Designing a nanobody against a bacterial TfoX N-terminal domain protein

A phenylalanine sits in a short loop between two strands of the target, a bacterial TfoX N-terminal domain-containing protein, and the starting nanobody gathers several side chains around its ring. Every structure and outcome here comes from computation, and none from an assay.

The target sequence is MATRRETADFILHKLGHPERFSVKAMFGEFALYADGRPVAFICDDQLFVKIMPESAALDRCERGHAYPGSKPYYLVSEDMIGSERELPAILLRMAEVLPLPKARRKKASKG

The starting nanobody is DVQLVESGGGLVQAGGSLRVSCAASGRTFDIDGYGWFRQAPGKEREFVAAIARIFGLKYYADSVKGRFTISRDSAKNTVYLQMNSLKPEDTAVYYCAAAVGGSEDPPSNRRAYNYWGQGTQVTVSS

This is the structural model for those sequences.
């Protein structure tokens, strides 16, 4: 399994708001961040959005697994990425209730 | 600046179980994922399992699927490999690896990893 950088860039382009959405490479796939919180995973060139109350508007999506035995995610089709105009707002609302990752500080003994 | 220390290796009979651990120290907040690799005498180092920090995604080599389980305790900065139904072919030095700074390489590729432990010996007798 792998995701092309072009796929991640396409998704970012369709979401808009370039100062609010970003991706980080992860083992040949990407994590998608909204306002600094990880809200989705881009795996096998497909968008998987975390299932939580704030993403419930995506309930019509099929569920998918990033690998056998993983928990389910909303599998958001390419057509929906381009046509679901509420998707950016949904992801941003998810980010509002998710914790920011801890600030990273350089420490000699940080383990 | 990440240090990885494996432990828990040993001698076990075929069909048995063993858990190896990897304790990470240093700049552990920068770690995006961990991998386990192994190297048997006279063979290339091969991929066993990996776990991504984000979403907890897990990856396994075909030869260990269903028998080995990777897990992580983020509070302890420790990664575990639970090895069940062990075979003599699993005999190897097991190495822990850590990926920092994001990698576009798949978890099975050694180039995905920036830091490596010293290894722990696992010996499976018939």
């Amino acid at each position: 399994m792998a995701t092309r950088r072009e796929t991640a860039d396409f998704i970012l382009h369709k979401l808009g708001h370039p100062e609010r959405f970003s991706v980080k490479a992860m083992f040949g796939e990407f994590a998608l961040y909204a306002d600094g919180r990880p809200v989705a995973f881009i795996c096998d060139d497909q968008l998987f959005v975390k299932i939580m109350p704030e993403s419930a508007a995506l309930d019509r999506c099929e569920r998918g697994h990033a690998y056998p035995g993983s928990k389910p995610y909303y599998l958001v089709s390419e057509d929906m990425i381009g046509s679901e105009r509420e998707l950016p707002a949904i992801l941003l609302r998810m980010a509002e209730v998710l914790p920011l990752p801890k600030a990273r500080r350089k420490k000699a003994s940080k383990g | 600046d990440v240090q990885l220390v494996e432990s828990g290796g040993g001698l076990v009979q075929a069909g048995g179980s063993l858990r190896v651990s990897c304790a990470a120290s240093g700049r552990t907040f920068d770690i995006d994922g961990y991998g386990w690799f192994r190297q048997a005498p006279g063979k290339e180092r091969e991929f066993v399992a990996a776990i991504a920090r984000i979403f907890g995604l897990k990856y396994y080599a075909d030869s260990v699927k269903g028998r080995f389980t990777i897990s992580r305790d983020s509070a302890k900065n420790t990664v575990y490999l639970q090895m069940n139904s062990l075979k003599p072919e699993d005999t190897a030095v097991y190495y822990c690896a850590a990926a920092v700074g994001g990698s576009e390489d798949p978890p099975s590729n050694r180039r995905a990893y920036n830091y490596w432990g010293q290894g722990t010996q696992v010996t499976v007798s018939s």

Residues are numbered sequentially along each chain, without an antibody numbering scheme. Each mutant is made from, and compared with, the best design so far, called the template. Replacements are always in the nanobody.

1. What happens when Asp32 goes to Gln in CDR1 and Ile54 to Val in CDR2? The pair is predicted to weaken binding. In the template, Asp32 forms a salt bridge with target Lys24, and Ile54 rests on target Met26. Neutral glutamine cannot keep that charge pairing, a possible cause, but the mutant has no reliable pose to confirm it.

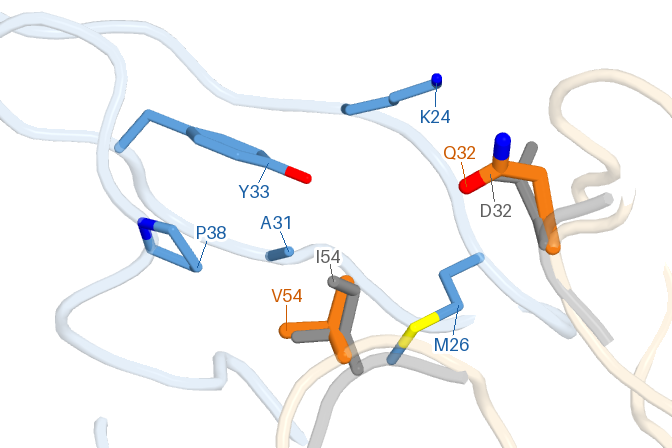
Asp32 to Gln and Ile54 to Val near target Lys24, Met26 and Pro38, with old side chains gray, new ones orange and target residues blue. In every panel, a dashed line is a polar contact in that particular model; the text follows the consensus of the predictions, so the two can differ.

2. How does the design fare with Tyr59 to Leu in CDR2 and Pro107 to Ile in CDR3? The modelled interaction gets weaker. Both original rings lie against target Phe27, the loop phenylalanine. The new side chains are hydrophobic too, so shape may matter here, although the mutant's placement is uncertain and neither replacement can be singled out.

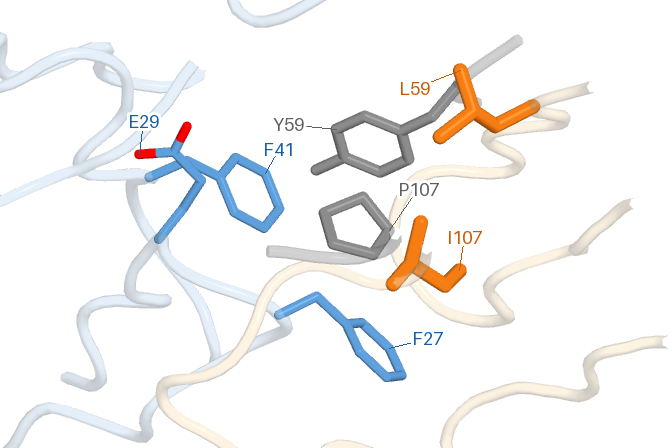
Tyr59 to Leu and Pro107 to Ile, with target Phe27, Glu29 and Phe41.

3. What about Pro107 to Trp alone? It is expected to hurt. Proline both touches target Phe27 and restrains the CDR3 backbone, whereas tryptophan is much bulkier and leaves the backbone freer. Either difference could matter, and no dependable pose emerges to distinguish them.

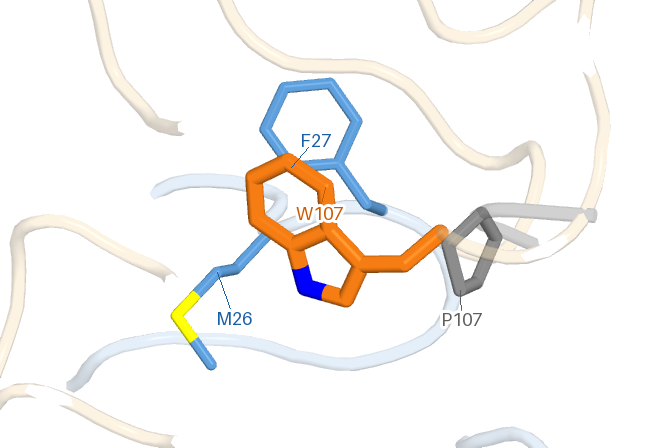
Pro107 to Trp beside target Met26 and Phe27.

4. Does Phe29 to Met in CDR1 make a difference? It is predicted to be neutral, and the starting design remains the template. Methionine leans on target Lys102 just as phenylalanine does, which suggests that this contact needs no aromatic ring.

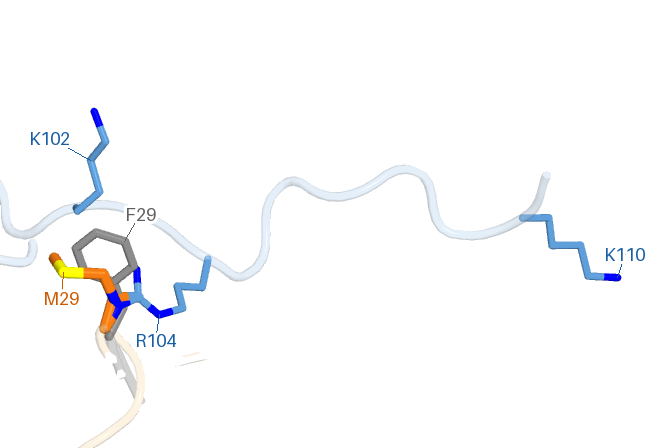
Phe29 to Met, with target Lys102, Arg104 and Lys110.

5. What follows from Lys58 to Ile in CDR2 together with Glu104 to Tyr in CDR3? The modelled interaction gets stronger, and this mutant becomes the template. Glu104's salt bridge with target Arg5 gives way to a hydrogen bond from tyrosine, which also lies against target Ala25 and Phe30. Lys58's backbone hydrogen bond to target Tyr67 is exchanged for packing by isoleucine, while nanobody Leu57 loses touch with that ring. Added nonpolar contact plausibly explains the gain, though the two replacements share the credit.

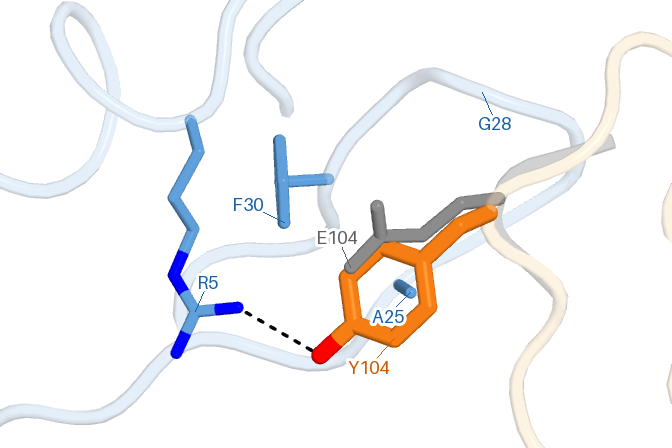
Glu104 to Tyr among target Arg5, Ala25, Gly28 and Phe30.

6. What is the effect of Phe55 to Val in CDR2 with Gly102 to Phe in CDR3? The combination is predicted to be strongly deleterious. Phe55 covers a patch formed by target Pro38, Ala40, Phe41 and Tyr73, while Gly102 only grazes target Lys24 and Ala25. Valine may be too small for the patch, or phenylalanine too large for the glycine's place. With no trustworthy pose, both remain guesses.

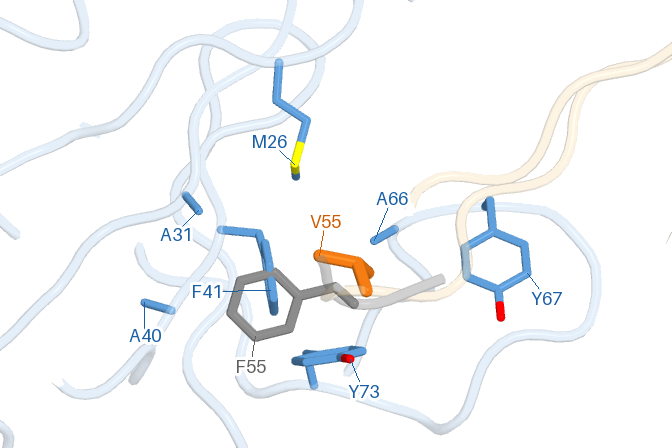
Phe55 to Val, with target residues including Ala40, Phe41 and Tyr73.

7. How does Ile54 to Val do when paired with Gly56 to Asp, also in CDR2? This pair is expected to help, and both replacements are carried forward. Valine keeps isoleucine's contact with target Met26 and adds one with Pro38. Aspartate, like the glycine before it, only brushes target Tyr67. A better fit at position 54 is possible but not isolated. Since Val54 is acceptable here, suspicion for the first mutant shifts toward the loss of Asp32.

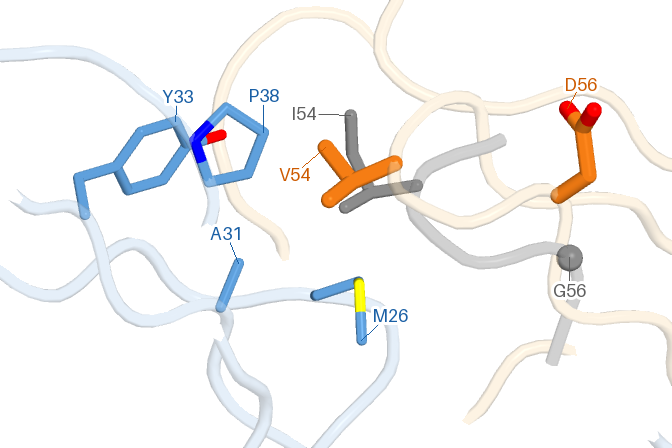
Ile54 to Val and Gly56 to Asp, with target Met26, Ala31, Tyr33 and Pro38.

8. What does Tyr113 to Val in CDR3 do? It is predicted to weaken binding sharply. Tyrosine presses against target Phe27, but valine makes no lasting contact with the target. Nanobody Ser103 also loses its backbone hydrogen bonds to target Phe27 and Gly28, and Leu57 leaves target Met26, although Tyr104 gains packing on target Arg5. The large ring therefore seems to help seat the whole of CDR3.

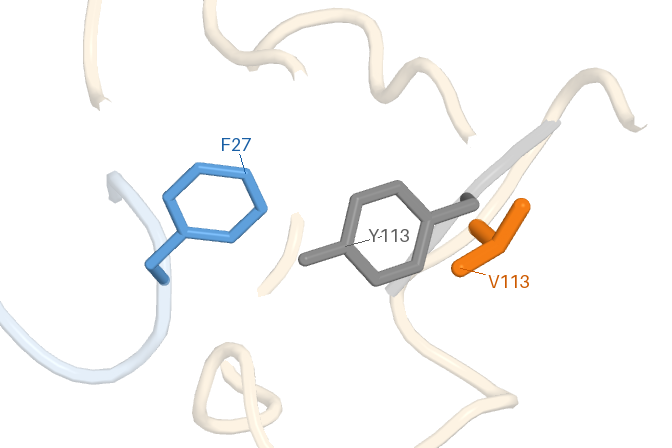
Tyr113 to Val next to target Phe27.

9. What if Phe55 goes to Arg and Tyr104 to Arg? The modelled interaction gets much weaker. In the template, Phe55 spans target Pro38 through Phe41, Lys50 and Tyr73, and Tyr104 hydrogen-bonds to target Arg5 while covering Ala25 and Phe30. Each arginine would bring positive charge to a largely nonpolar spot beside a basic target residue. Repulsion is a reasonable inference, but the mutant cannot be placed with confidence.

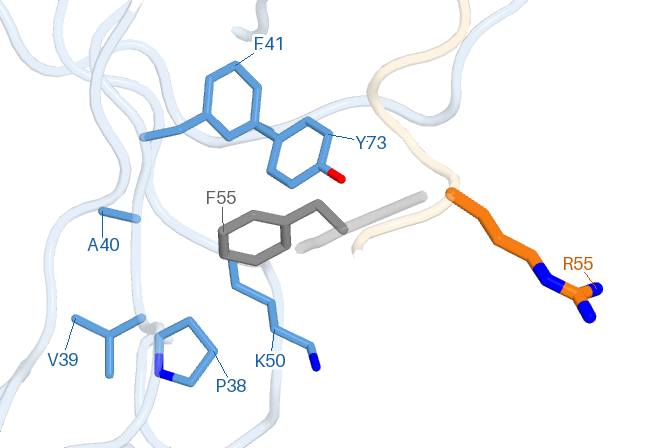
Phe55 to Arg, laid onto the template's pose, with target Pro38, Phe41, Lys50 and Tyr73.

10. Where do Leu57 to Pro in CDR2 and Asp105 to Arg in CDR3 lead? Together they are expected to hurt badly. Leucine touches target Met26 and Phe41, whereas proline touches Phe41 and Tyr67. Asp105's backbone hydrogen bond to target Gly28 disappears, and arginine merely skims Phe27 and Gly28. Proline's rigid backbone may strain CDR2, but this mutant alone cannot separate the two effects.

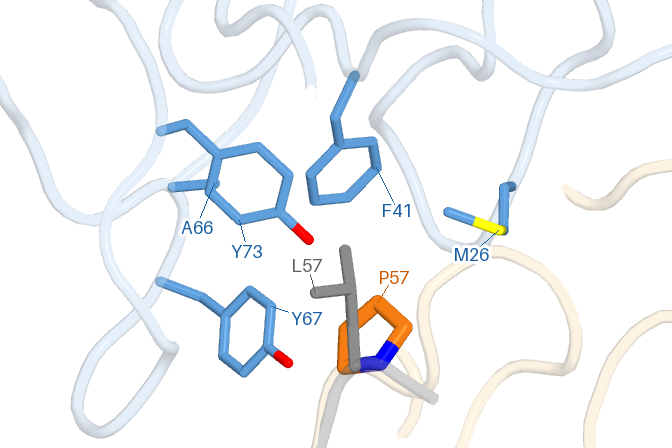
Leu57 to Pro, with target Met26, Phe41 and Tyr67.

11. What comes of Gly102 to Ile combined with Tyr104 to Glu? The result is predicted to be deleterious. Isoleucine packs against target Ala25, which glycine hardly reaches. Glutamate restores the salt bridge with target Arg5 but gives up tyrosine's contacts with Ala25 and Phe30. This agrees with the fifth mutant in favoring nonpolar coverage at position 104, although the added bulk at 102 could also be responsible.

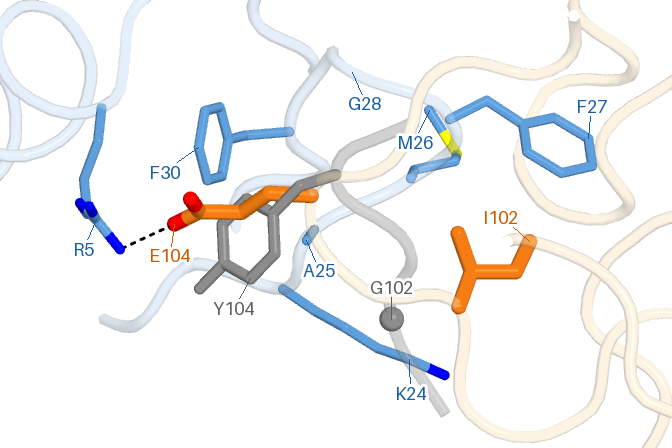
Gly102 to Ile and Tyr104 to Glu, with target Arg5, Ala25 and Phe30.

12. How does Ala52 to Thr in CDR2 turn out? It is predicted to strengthen binding, and Thr52 joins the template. Threonine contacts target Met26 and Phe27, as alanine does, while nanobody Leu57 loses its contact with Met26. The replacement acts alone, so the gain is its own, perhaps because a slightly larger side chain fills the space more snugly.

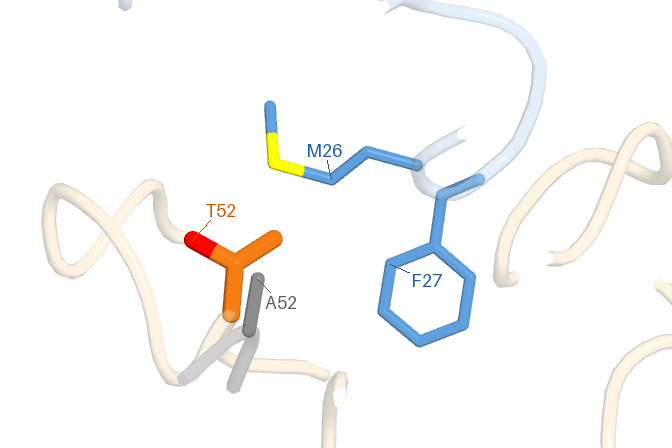
Ala52 to Thr beside target Met26 and Phe27.

13. What happens with Val54 to Leu and Tyr113 to Val? The predicted interaction weakens greatly. Leucine keeps valine's contact with target Pro38, but Val113 again fails to hold target Phe27. Nanobody Ser103 loses its backbone hydrogen bond to target Gly28, while Gly102 gains one to target Ala25. Because Tyr113 to Val causes a large loss by itself, it is the likely cause here.

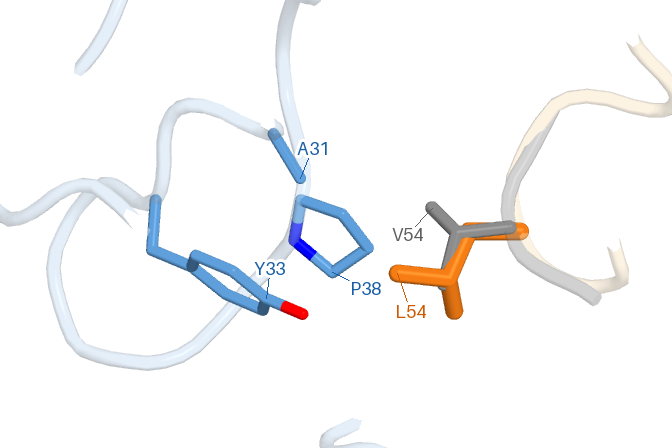
Val54 to Leu, with target Ala31, Tyr33 and Pro38.

14. How does the design respond to Phe55 to Glu with Ala99 to Leu in CDR3? These replacements are predicted to be highly deleterious. Glutamate forms salt bridges with target Lys50 and Lys71 and still touches Phe41, but abandons Pro38, Val39, Ala40 and Tyr73. Leu99 contacts target Phe27 as alanine does, and nanobody Leu57, Ser103 and Tyr104 pick up contacts. Salt bridges appear to be a poor trade for covering the nonpolar patch, though crowding by Leu99 cannot be excluded.

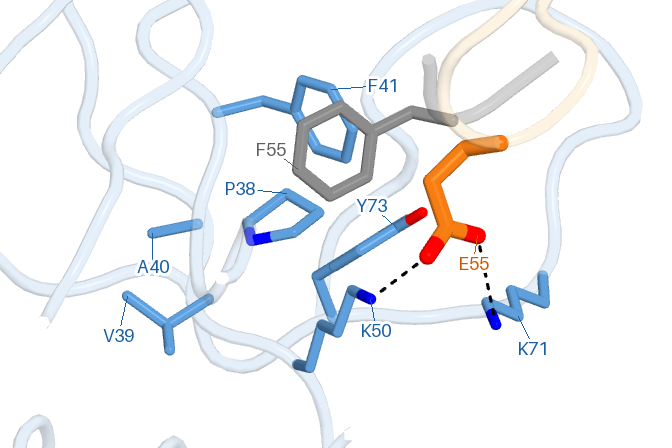
Phe55 to Glu, with target Pro38, Phe41, Lys50, Lys71 and Tyr73.

15. What about Tyr104 to Met alongside Asp105 to His? The modelled interaction is essentially unchanged, and the template stays. Methionine retains the packing on target Ala25 and Phe30 without the hydrogen bond to Arg5. Histidine lacks aspartate's backbone hydrogen bond to target Gly28 and only just reaches the loop. Unless opposing effects cancel, both bonds seem dispensable while the nonpolar contact remains.

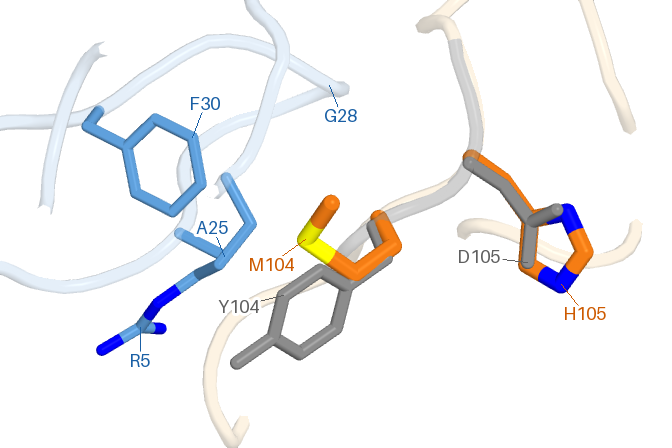
Tyr104 to Met and Asp105 to His, with target Arg5, Ala25, Gly28 and Phe30.

16. What results from Leu57 to Val and Ser103 to Ile? The pair is expected to hurt substantially. Valine keeps leucine's contact with target Phe41. Isoleucine preserves serine's backbone hydrogen bonds to target Phe27 and Gly28, adds one to Ala25, and packs on Met26 and Phe27. Nanobody Ala50 also reaches target Phe27, but Tyr104 loses its hold on target Arg5 and Phe30. Bulk at 103 may displace that neighbor, or position 57 may need leucine's shape. Either way, new contacts do not guarantee a better prediction.

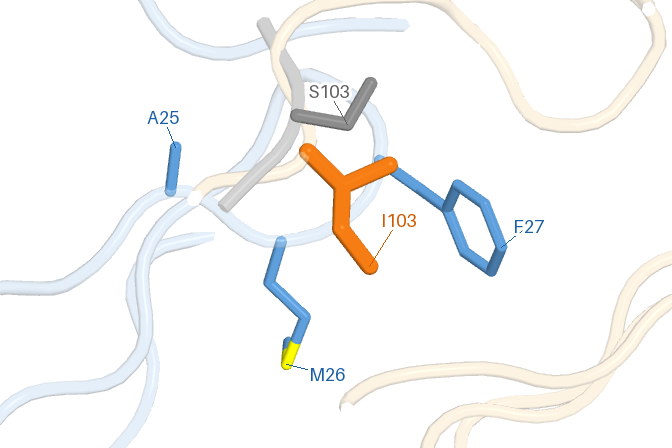
Ser103 to Ile against target Ala25, Met26 and Phe27.

17. How does Ala99 to Asp fare with Asp105 to Arg? Binding is predicted to strengthen, and both replacements enter the template. Aspartate touches target Phe27 as alanine does, while arginine gives up the backbone hydrogen bond to target Gly28 and scarcely meets the target. These contacts do not explain the gain. Arg105 is acceptable in this setting, however, which points toward Pro57 as the problem in the tenth mutant.

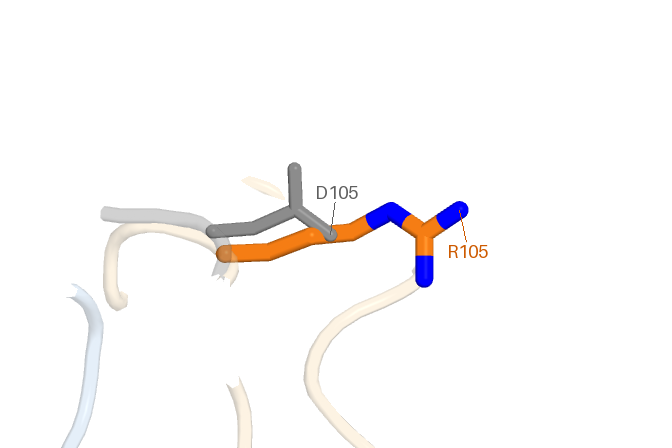
Asp105 to Arg, with no target residue close enough to be drawn.

18. What is the effect of Arg27 to Trp in CDR1 with Phe55 to Trp? The modelled interaction gets weaker. Nanobody Arg27 has no persistent target contact, and its replacement settles against target Arg104. Trp55 keeps all of phenylalanine's partners and adds target Met26 and Lys50. The contacts offer no clear reason for the loss. The larger ring may fit the patch less well, but either tryptophan could be responsible.

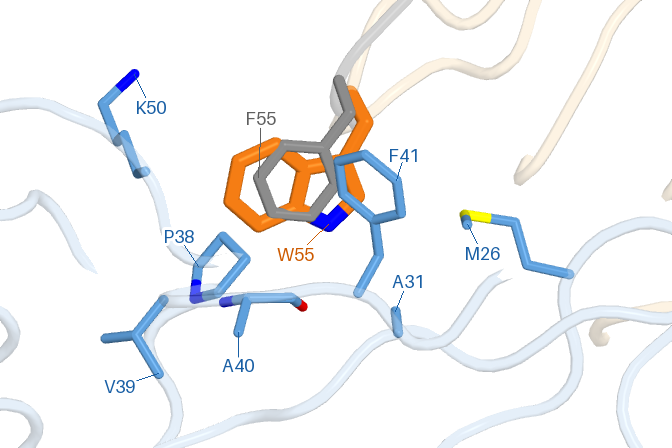
Phe55 to Trp, with target Met26, Pro38, Ala40, Phe41 and Lys50.

19. Does Phe29 to Leu change anything? It is predicted to be neutral, so the template is kept. Phenylalanine rests on target Ala103, whereas leucine rests on target Lys102, and nanobody Leu57 regains contact with target Tyr67. As with methionine, this position seems to accept different hydrophobic shapes.

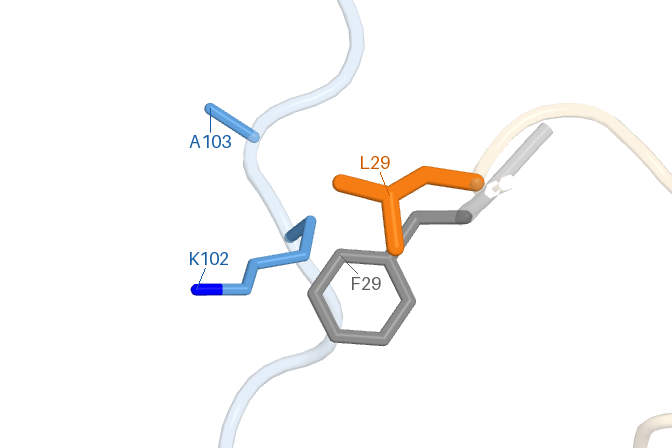
Phe29 to Leu near target Lys102 and Ala103.

The best design overall is the seventeenth mutant, which has a confidently modelled interface and is predicted to bind far more strongly than the start. It carries Ala52 to Thr, Ile54 to Val, Gly56 to Asp, Lys58 to Ile, Ala99 to Asp, Glu104 to Tyr and Asp105 to Arg.

Its sequence is DVQLVESGGGLVQAGGSLRVSCAASGRTFDIDGYGWFRQAPGKEREFVAAITRVFDLIYYADSVKGRFTISRDSAKNTVYLQMNSLKPEDTAVYYCAADVGGSYRPPSNRRAYNYWGQGTQVTVSS

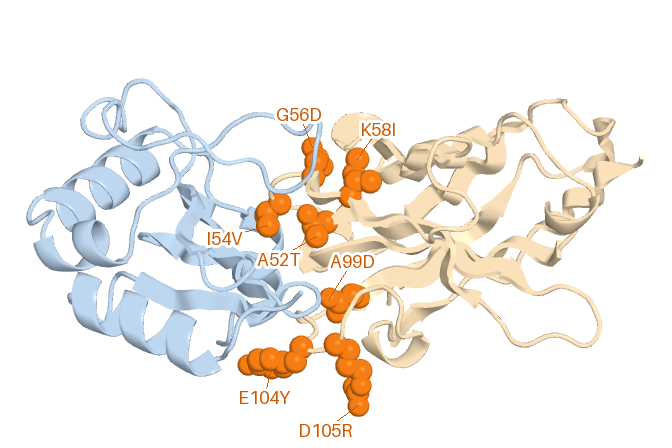
The whole final complex, with the target pale blue, the nanobody pale orange and the side chains that differ from the start as orange spheres.

What does this target want from a binder? The predictions favor enclosing target Phe27, with a large ring at nanobody position 113, proline at 107 and threonine rather than alanine at 52, while Ser103 pairs its backbone with the target loop. They favor phenylalanine at 55 over the patch from target Pro38 to Phe41 and Tyr73, and tyrosine or methionine at 104 over target Ala25 and Phe30. With less certainty, they support Asp32 opposite target Lys24, Tyr59, and aliphatic side chains at 54, 57 and 58. Positions 29 and 105 appear more tolerant.

The clearest things to avoid are valine at 113 and tryptophan at 107. Evidence from paired replacements also argues against charge at 55 or 104, proline at 57, and bulk at 102 or 103. At positions 55 and 104, the predictions prefer well-fitted nonpolar contact to a salt bridge.